# A helical minibinder on the loops of a phosphoesterase

The surface covered by this 88-residue minibinder, on a phosphoesterase from Thermococci, is made of loops. They present a cluster of histidines, exposed nonpolar side chains and several charged groups.

Target sequence: MKIIAITDIHGRANKVKEILEHLKGEEFDLILIAGDITHFGGKEAAYNILKEFISFEKPFYAVMGNCDGRDTLELLEELNVNLHGKRIEFNGVGITGIGGSNITPFSTIWELSENEIWEILVENYQDGDIVLSHAPPRNTKVDKTFVGTHAGSKSLRKFIEEKHPPLVICGHIHEAMGIDEIGRTLIVNPGPLSRGHYAIIDFDENEKRVKDITLERF

Starting binder: MSRADELAIELMREVLSRARRVRDREIKRILYEVYEKLEEFLRSDEPLEVAEEIRIVGQVVSQNAEEESHRRFFREILEALMEIMPEI

Modelled complex:
């Protein structure tokens, strides 16, 4: 199965149009969006982004990010593409989703306590699932800020260490695009689509493992 | 020069002044790196993205720095960013 992974759109409809035009006619199965569809936008801003994916007519699923409003989650639910707090099966592969970010006092609607992150993951996850998470796991290449501090979730890190998902797709820390691993788990932050970044992932549906990850940019 | 740029330059002055006075080597290093990131903000085609990068650092340091004076200063950086971002 070939997956297009994108994150951190921040309301840049032109970048969404650009990637979808580039992907037109390409062979792939699924688009996964790791949050921050808007930049503190309301329902209209969220719809202006999501309508592009709807018109493209490839299956897609998303979690909200910390910069998304409550209306964004409502719209994802109305479109039946929300993965926050849910699990789906696609081509026999489970995908467990968690949106938002780990806590800060000055943040948005979608900050989750580490306890909430843990509860959502363990309630939904089944062995072999892909994890779609807006927040990255703590102490990785993908949660390191430009000053060298680590901003990721401790609970997500612990979850990976205990459950060993084959793949975690994340975003949130724009300058920390890349690929890391915890044990046999591969973790990818595609980089922000607002700057033209995305990832192409080749996932083996039978073995439930990643065959290849390519980081792309326009 | 935009209002966002004016506010960012004011923040840069405060950050640099603080960086010169702080004795904690790690906080001083972080403040100089924040200063450089604000310079990038002024030149970036994507200033909202750069501001968000600074905001995440401000959040992490305001929660985790050992001294309250450092936590307080990084909260002031966060407050300044909340004034800057709508002006972009």
């Amino acid at each position: 199965m070939k997956i297009i992974a994108i994150t951190d759109i921040h309301g840049r409809a032109n970048k969404v149009k650009e990637i979808l035009e580039h992907l037109k006619g390409e062979e792939f199965d699924l688009i996964l969006i790791a949050g921050d569809i808007t930049h503190f936008g309301g329902k209209e801003a969220a719809y202006n982004i999501l309508k592009e994916f709807i018109s493209f007519e490839k299956p897609f699923y998303a979690v909200m990010g910390n910069c998304d409003g409550r209306d964004t989650l409502e719209l994802l639910e109305e479109l039946n593409v929300n993965l926050h707090g849910k699990r789906i099966e696609f081509n026999g592969v489970g995908i467990t989703g968690i949106g938002g970010s780990n806590i800060t006092p000055f943040s948005t609607i979608w900050e989750l306590s580490e306890n909430e992150i843990w509860e959502i993951l363990v309630e939904n996850y089944q062995d072999g699932d892909i994890v779609l998470s807006h927040a990255p796991p703590r102490n990785t290449k993908v949660d390191k800020t430009f000053v060298g501090t680590h901003a990721g979730s401790k609970s997500l890190r612990k979850f990976i260490e205990e459950k060993h998902p084959p793949l975690v797709i994340c975003g949130h820390i724009h300058e920390a695009m890349g690929i890391d691993e915890i044990g046999r788990t591969l973790i990818v932050n595609p980089g922000p689509l607002s700057r033209g970044h995305y990832a192409i992932i080749d996932f083996d549906e039978n073995e439930k493992r990643v065959k290849d990850i390519t980081l792309e940019r326009f | 020069m935009s209002r966002a740029d004016e506010l960012a330059i004011e923040l840069m002055r405060e950050v640099l002044s603080r960086a010169r006075r702080v004795r904690d080597r790690e906080i001083k290093r972080i403040l100089y790196e924040v200063y450089e990131k604000l310079e990038e903000f002024l030149r970036s085609d994507e200033p909202l993205e750069v501001a968000e990068e600074i905001r995440i650092v401000g959040q992490v340091v305001s929660q985790n720095a050992e001294e309250e004076s450092h936590r307080r200063f990084f909260r002031e950086i966060l407050e300044a960013l909340m004034e800057i971002m709508p002006e972009i």

The binder's third helix supplies most of the starting contacts, reaching target residues H39, H174, F146 and T149, among others. Helix 2 lies against target F146 and V147, and helix 4 against target F106. All structures and binding effects described here are predictions, not measurements. Each round mutates the baseline, the best design so far.

## Round 1: E46L

The loop mutation E46L scores above the starting design and is carried forward. Glutamate forms a salt bridge with target R12, whereas leucine rests against target R12 and R195. Binder E49 takes over the salt bridge, so the benefit may come from adding packing while R12 keeps a charged partner.

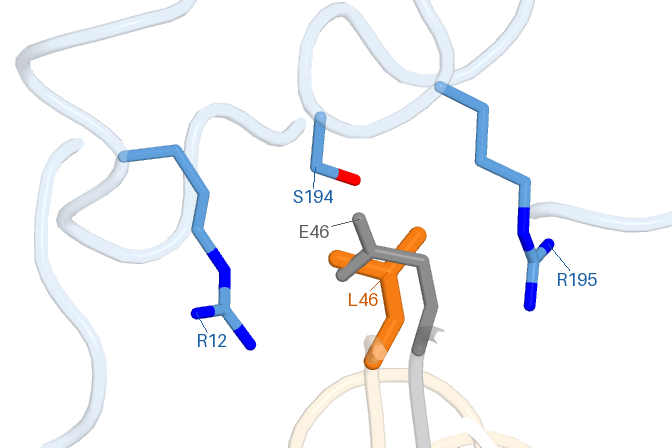
E46L with target R12, S194 and R195, showing the old side chain in gray, the new one in orange and target residues in blue. Dashes in these pictures mark polar contacts in a single prediction; a bond that most other predictions lack is treated as absent in the text.

## Round 2: E52M

E52M, in helix 3, is predicted to diminish binding sharply and is dropped. Methionine keeps contact with target C67 and H174 and adds H10, but loses the hydrogen bond to target N66. Polar interactions here seem to outweigh any repulsion between the glutamate and nearby target D36.

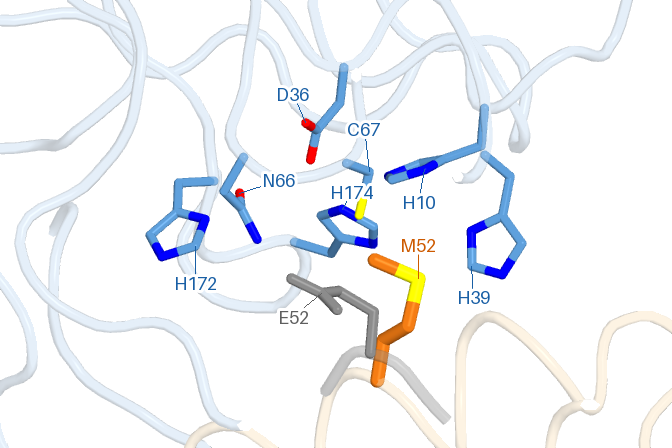
E52M among target H10, D36, N66, C67 and H174.

## Round 3: L48Y

With L48Y in helix 3, the design is a poorer predicted binder, so leucine stays. Tyrosine adds target H10 to the existing H39 contact, but binder E49 loses its bridge to target R12, and binder E52 its hydrogen bond to target N66. Accommodating tyrosine may unsettle these neighbours.

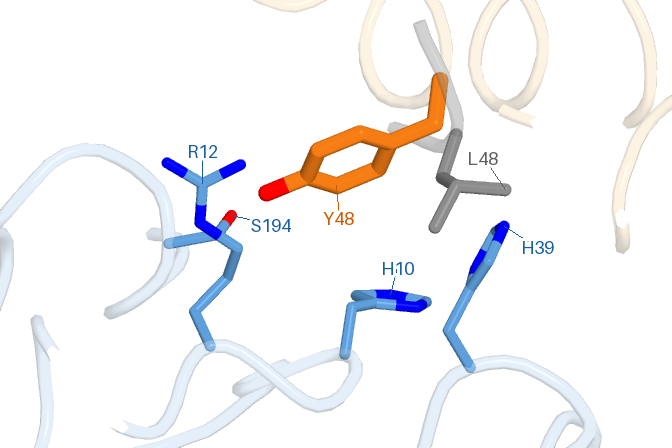
L48Y beside target H10, R12, H39 and S194.

## Round 4: K37R, E53I and V57A

Together, K37R, E53I and V57A score far below the baseline and are discarded. All three original residues, on helices 2 and 3, touch target F146, and E53 also pairs with target R195. The variant cannot be placed reliably, so its contacts are unknown, although losing that charge pair and thinning the packing are plausible causes.

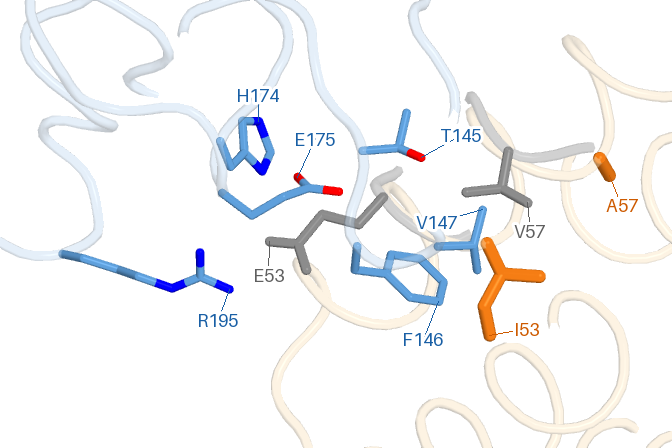
E53I and V57A laid onto the earlier pose, near target F146, V147, H174 and R195.

## Round 5: E33M

E33M, in helix 2, leaves predicted binding about the same and is not kept. Glutamate already lies against target V147. Methionine reaches target F146 as well, to no evident benefit.

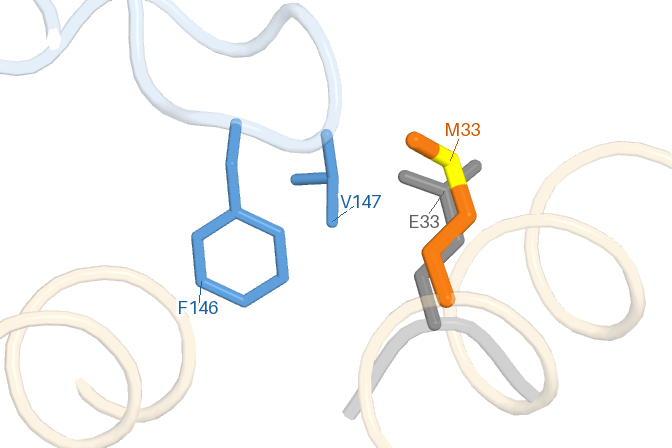
E33M next to target F146 and V147.

## Round 6: R29I, E33V and V57F

Combining R29I, E33V and V57F gives a much poorer predicted binder, and the baseline stands. All three original residues contact target V147, with R29 hydrogen-bonding to its backbone. In the variant the binder shifts: I29 meets target F40, V33 grazes target H39, and F57 has no stable partner. Phenylalanine may be too bulky for the valine's place, but its effect is not isolated.

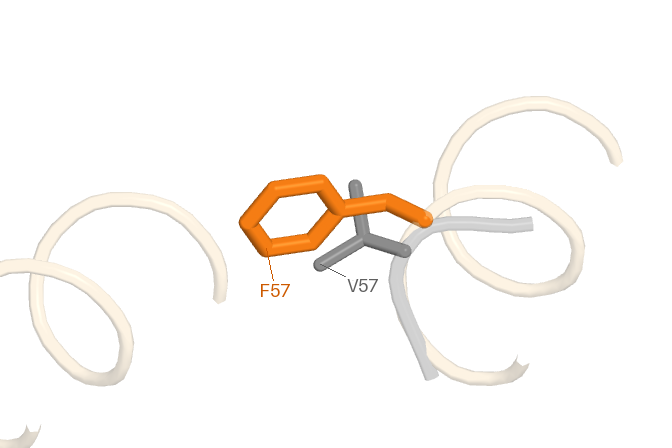
V57F with the old binder laid onto the new pose and no target residue close enough to draw.

## Round 7: L48F, N64E and P86A

L48F, N64E and P86A are jointly predicted to boost binding, and all enter the baseline. Where leucine touches only target H39, phenylalanine also reaches H10, F40 and C67. Farther along helix 3, E64 forms a salt bridge with target R138, where asparagine has no lasting contact. Position 86, in helix 4, stays out of the interface. Either new interaction could contribute, and the credit cannot be divided.

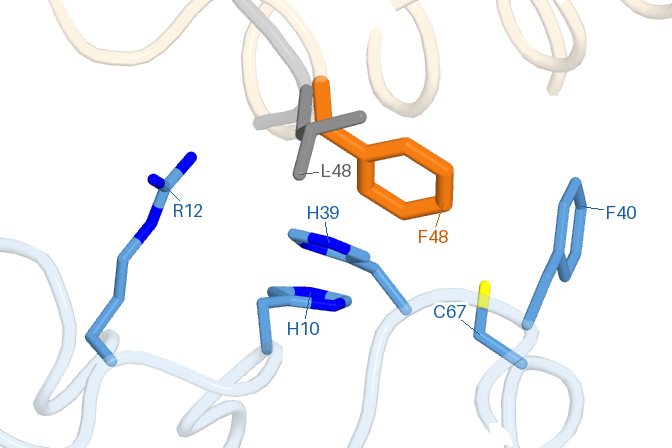
L48F among target H10, R12, H39, F40 and C67.

## Round 8: F48M, I56A and L78Q

The variant with F48M, I56A and L78Q scores far below the baseline and is set aside. Of the ring's four target partners, methionine retains only H39. Binder I56 sits against target H172 and I173, whereas alanine merely brushes the surface. In helix 4, glutamine preserves leucine's contact with target F106. Reduced packing along helix 3 is the likeliest explanation.

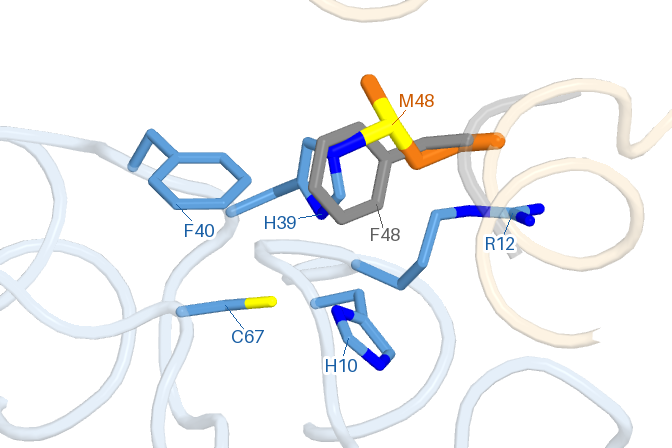
F48M with target H10, R12, H39, F40 and C67.

## Round 9: E87A

E87A scores about level with the baseline and is not adopted. Neither side chain at this helix 4 position engages the target. Binder L78 and E79 lose contact with target F106, suggesting that those contacts matter little.

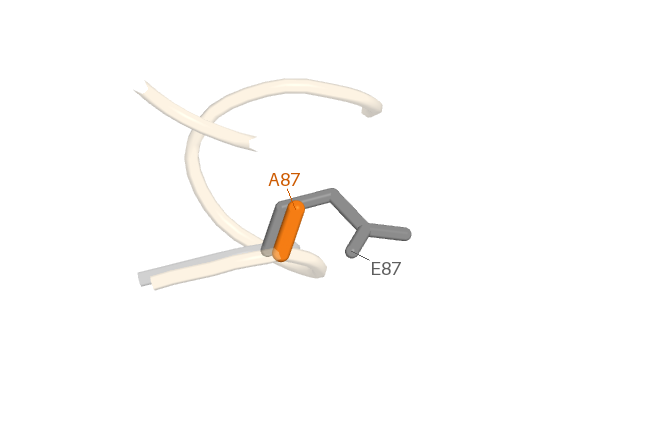
E87A, with no target residue near enough to show.

## Round 10: F48S

F48S is predicted to diminish binding greatly, so phenylalanine remains. Serine touches target H39 but gives up H10, F40 and C67, while binder E49 switches its salt bridge from target R12 to R195. This single mutation supports the idea that the large ring anchors helix 3.

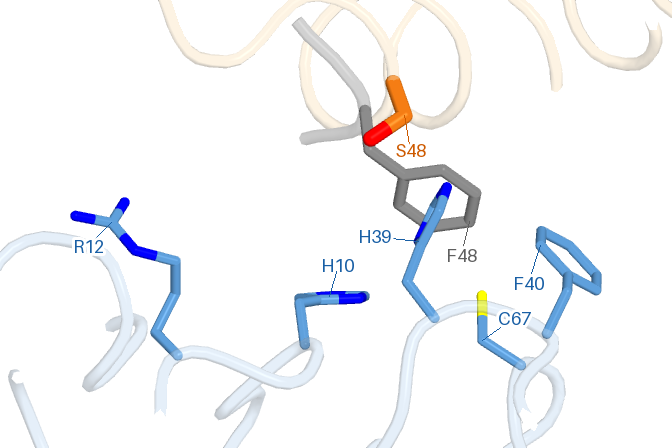
F48S near target H10, R12, H39, F40 and C67.

## Round 11: R55H, Q59N and R75K

R55H, Q59N and R75K make a poorer predicted binder and are left behind. In helix 3, R55 forms a salt bridge with target E111, and Q59 hydrogen-bonds to target T104 and E111. Their shorter replacements instead lean on target P105 and I103, respectively. In helix 4, lysine loses arginine's contact with target F106. The missing polar links may account for the decline.

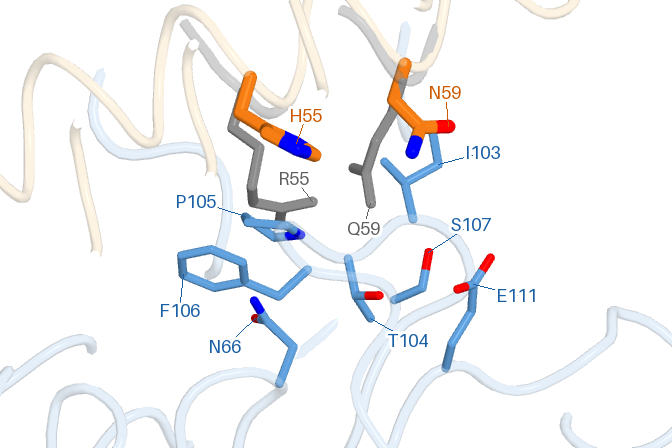
R55H and Q59N with target I103, T104, P105 and E111.

## Round 12: V60N

V60N, in helix 3, scores far below the baseline and is rejected. Valine nestles against target T149 and A151. Asparagine keeps the A151 contact and hydrogen-bonds to target T149 and the H150 backbone. An amide must shed water to enter an interface, and these bonds probably fail to repay that cost.

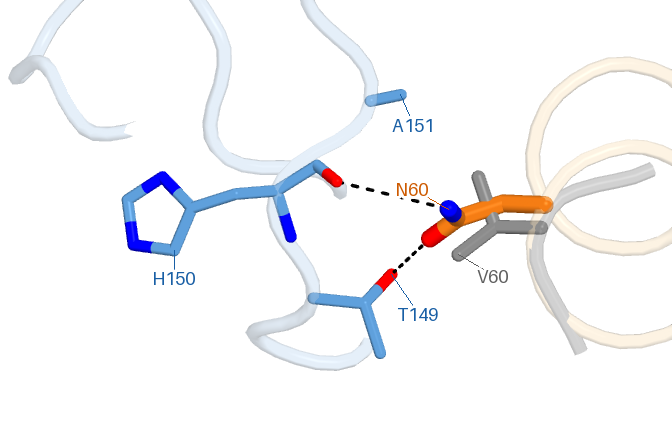
V60N beside target T149, H150 and A151.

## Round 13: F48D

F48D is predicted to diminish binding and is not retained. Aspartate keeps only target H39 among the ring's partners, but adds a salt bridge to target R12. That charge pair may explain why the penalty is smaller than with serine.

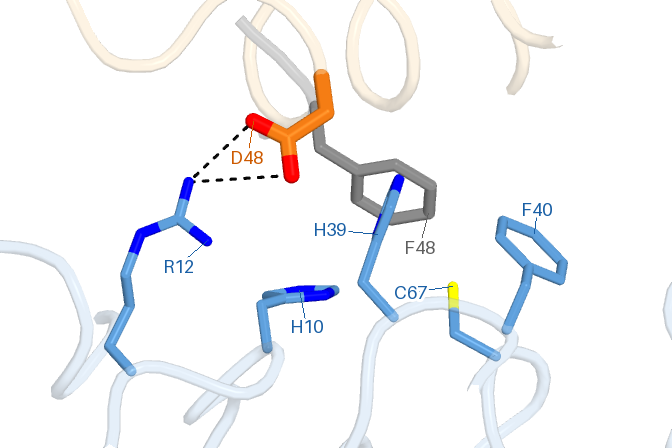
F48D alongside target H10, R12, H39, F40 and C67.

## Round 14: E33W, F48Y and R55Q

With E33W, F48Y and R55Q, the design is a far poorer predicted binder, and none is kept. Tryptophan adds target F146 to the V147 contact, tyrosine touches only target H39, and glutamine trades target T108 and E111 for P105. The causes cannot be separated, though this and round 3 are consistent with tyrosine's hydroxyl fitting poorly at position 48.

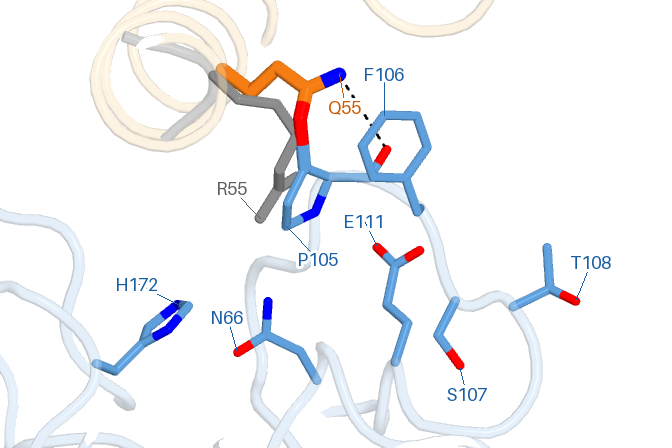
R55Q near target P105, S107, T108 and E111.

## Round 15: L78A

L78A, in helix 4, scores above the baseline and is carried forward. Alanine gives up leucine's contact with target F106, and binder R75 and E79 leave that residue too, while binder M82 gains target T108. A smaller side chain may let the helix settle differently, but the contacts alone do not explain the gain.

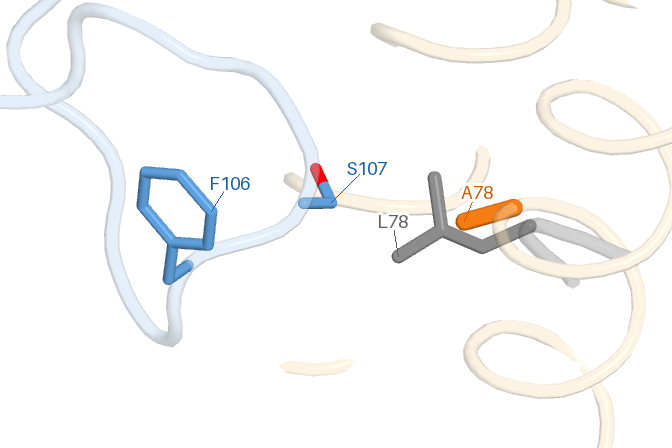
L78A with target F106 and S107.

## Round 16: E33L

E33L makes no appreciable difference to predicted binding, and glutamate stays. Like methionine, leucine touches target F146 in addition to V147, so extra nonpolar contact from this position again appears to add little.

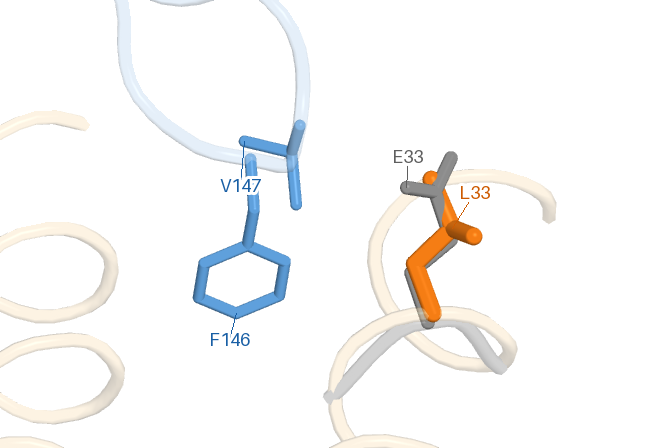
E33L beside target F146 and V147.

## The resulting design

The best design comes from round 15 and carries E46L, L48F, N64E, L78A and P86A. It scores far above the start, and its interface is modelled with confidence.

Final binder: MSRADELAIELMREVLSRARRVRDREIKRILYEVYEKLEEFLRSDLPFEVAEEIRIVGQVVSQEAEEESHRRFFREIAEALMEIMAEI

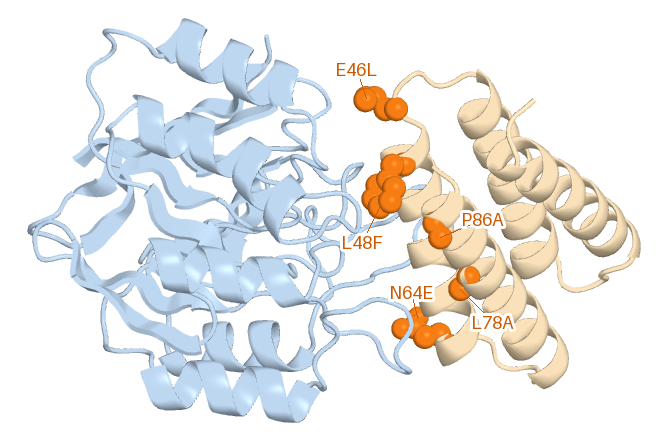
The final complex, with the target pale blue, the binder pale orange and side chains that differ from the start as orange spheres.

## What this target wants from a binder

The predictions favor an interface carried by binder helix 3. Single mutations support phenylalanine at 48 against target H10, H39, F40 and C67, glutamate at 52 bonding to target N66, and nonpolar valine at 60 against target T149 and A151. Outside that helix, they favor leucine at 46 and a small alanine at 78.

Combined mutations give less certain support for keeping binder E53 opposite target R195, I56 and V57 for packing, and the long polar R55 and Q59 near target S107 and E111. The same caution applies to binder E64 opposite target R138.

The predictions disfavor serine, aspartate or tyrosine at binder position 48, methionine at 52, asparagine at 60, and replacing several residues around target F146 and V147 at once. The single mutations at binder positions 33 and 87 bring no advantage. Added contacts appear most useful when they suit the local chemistry and preserve the polar network around them.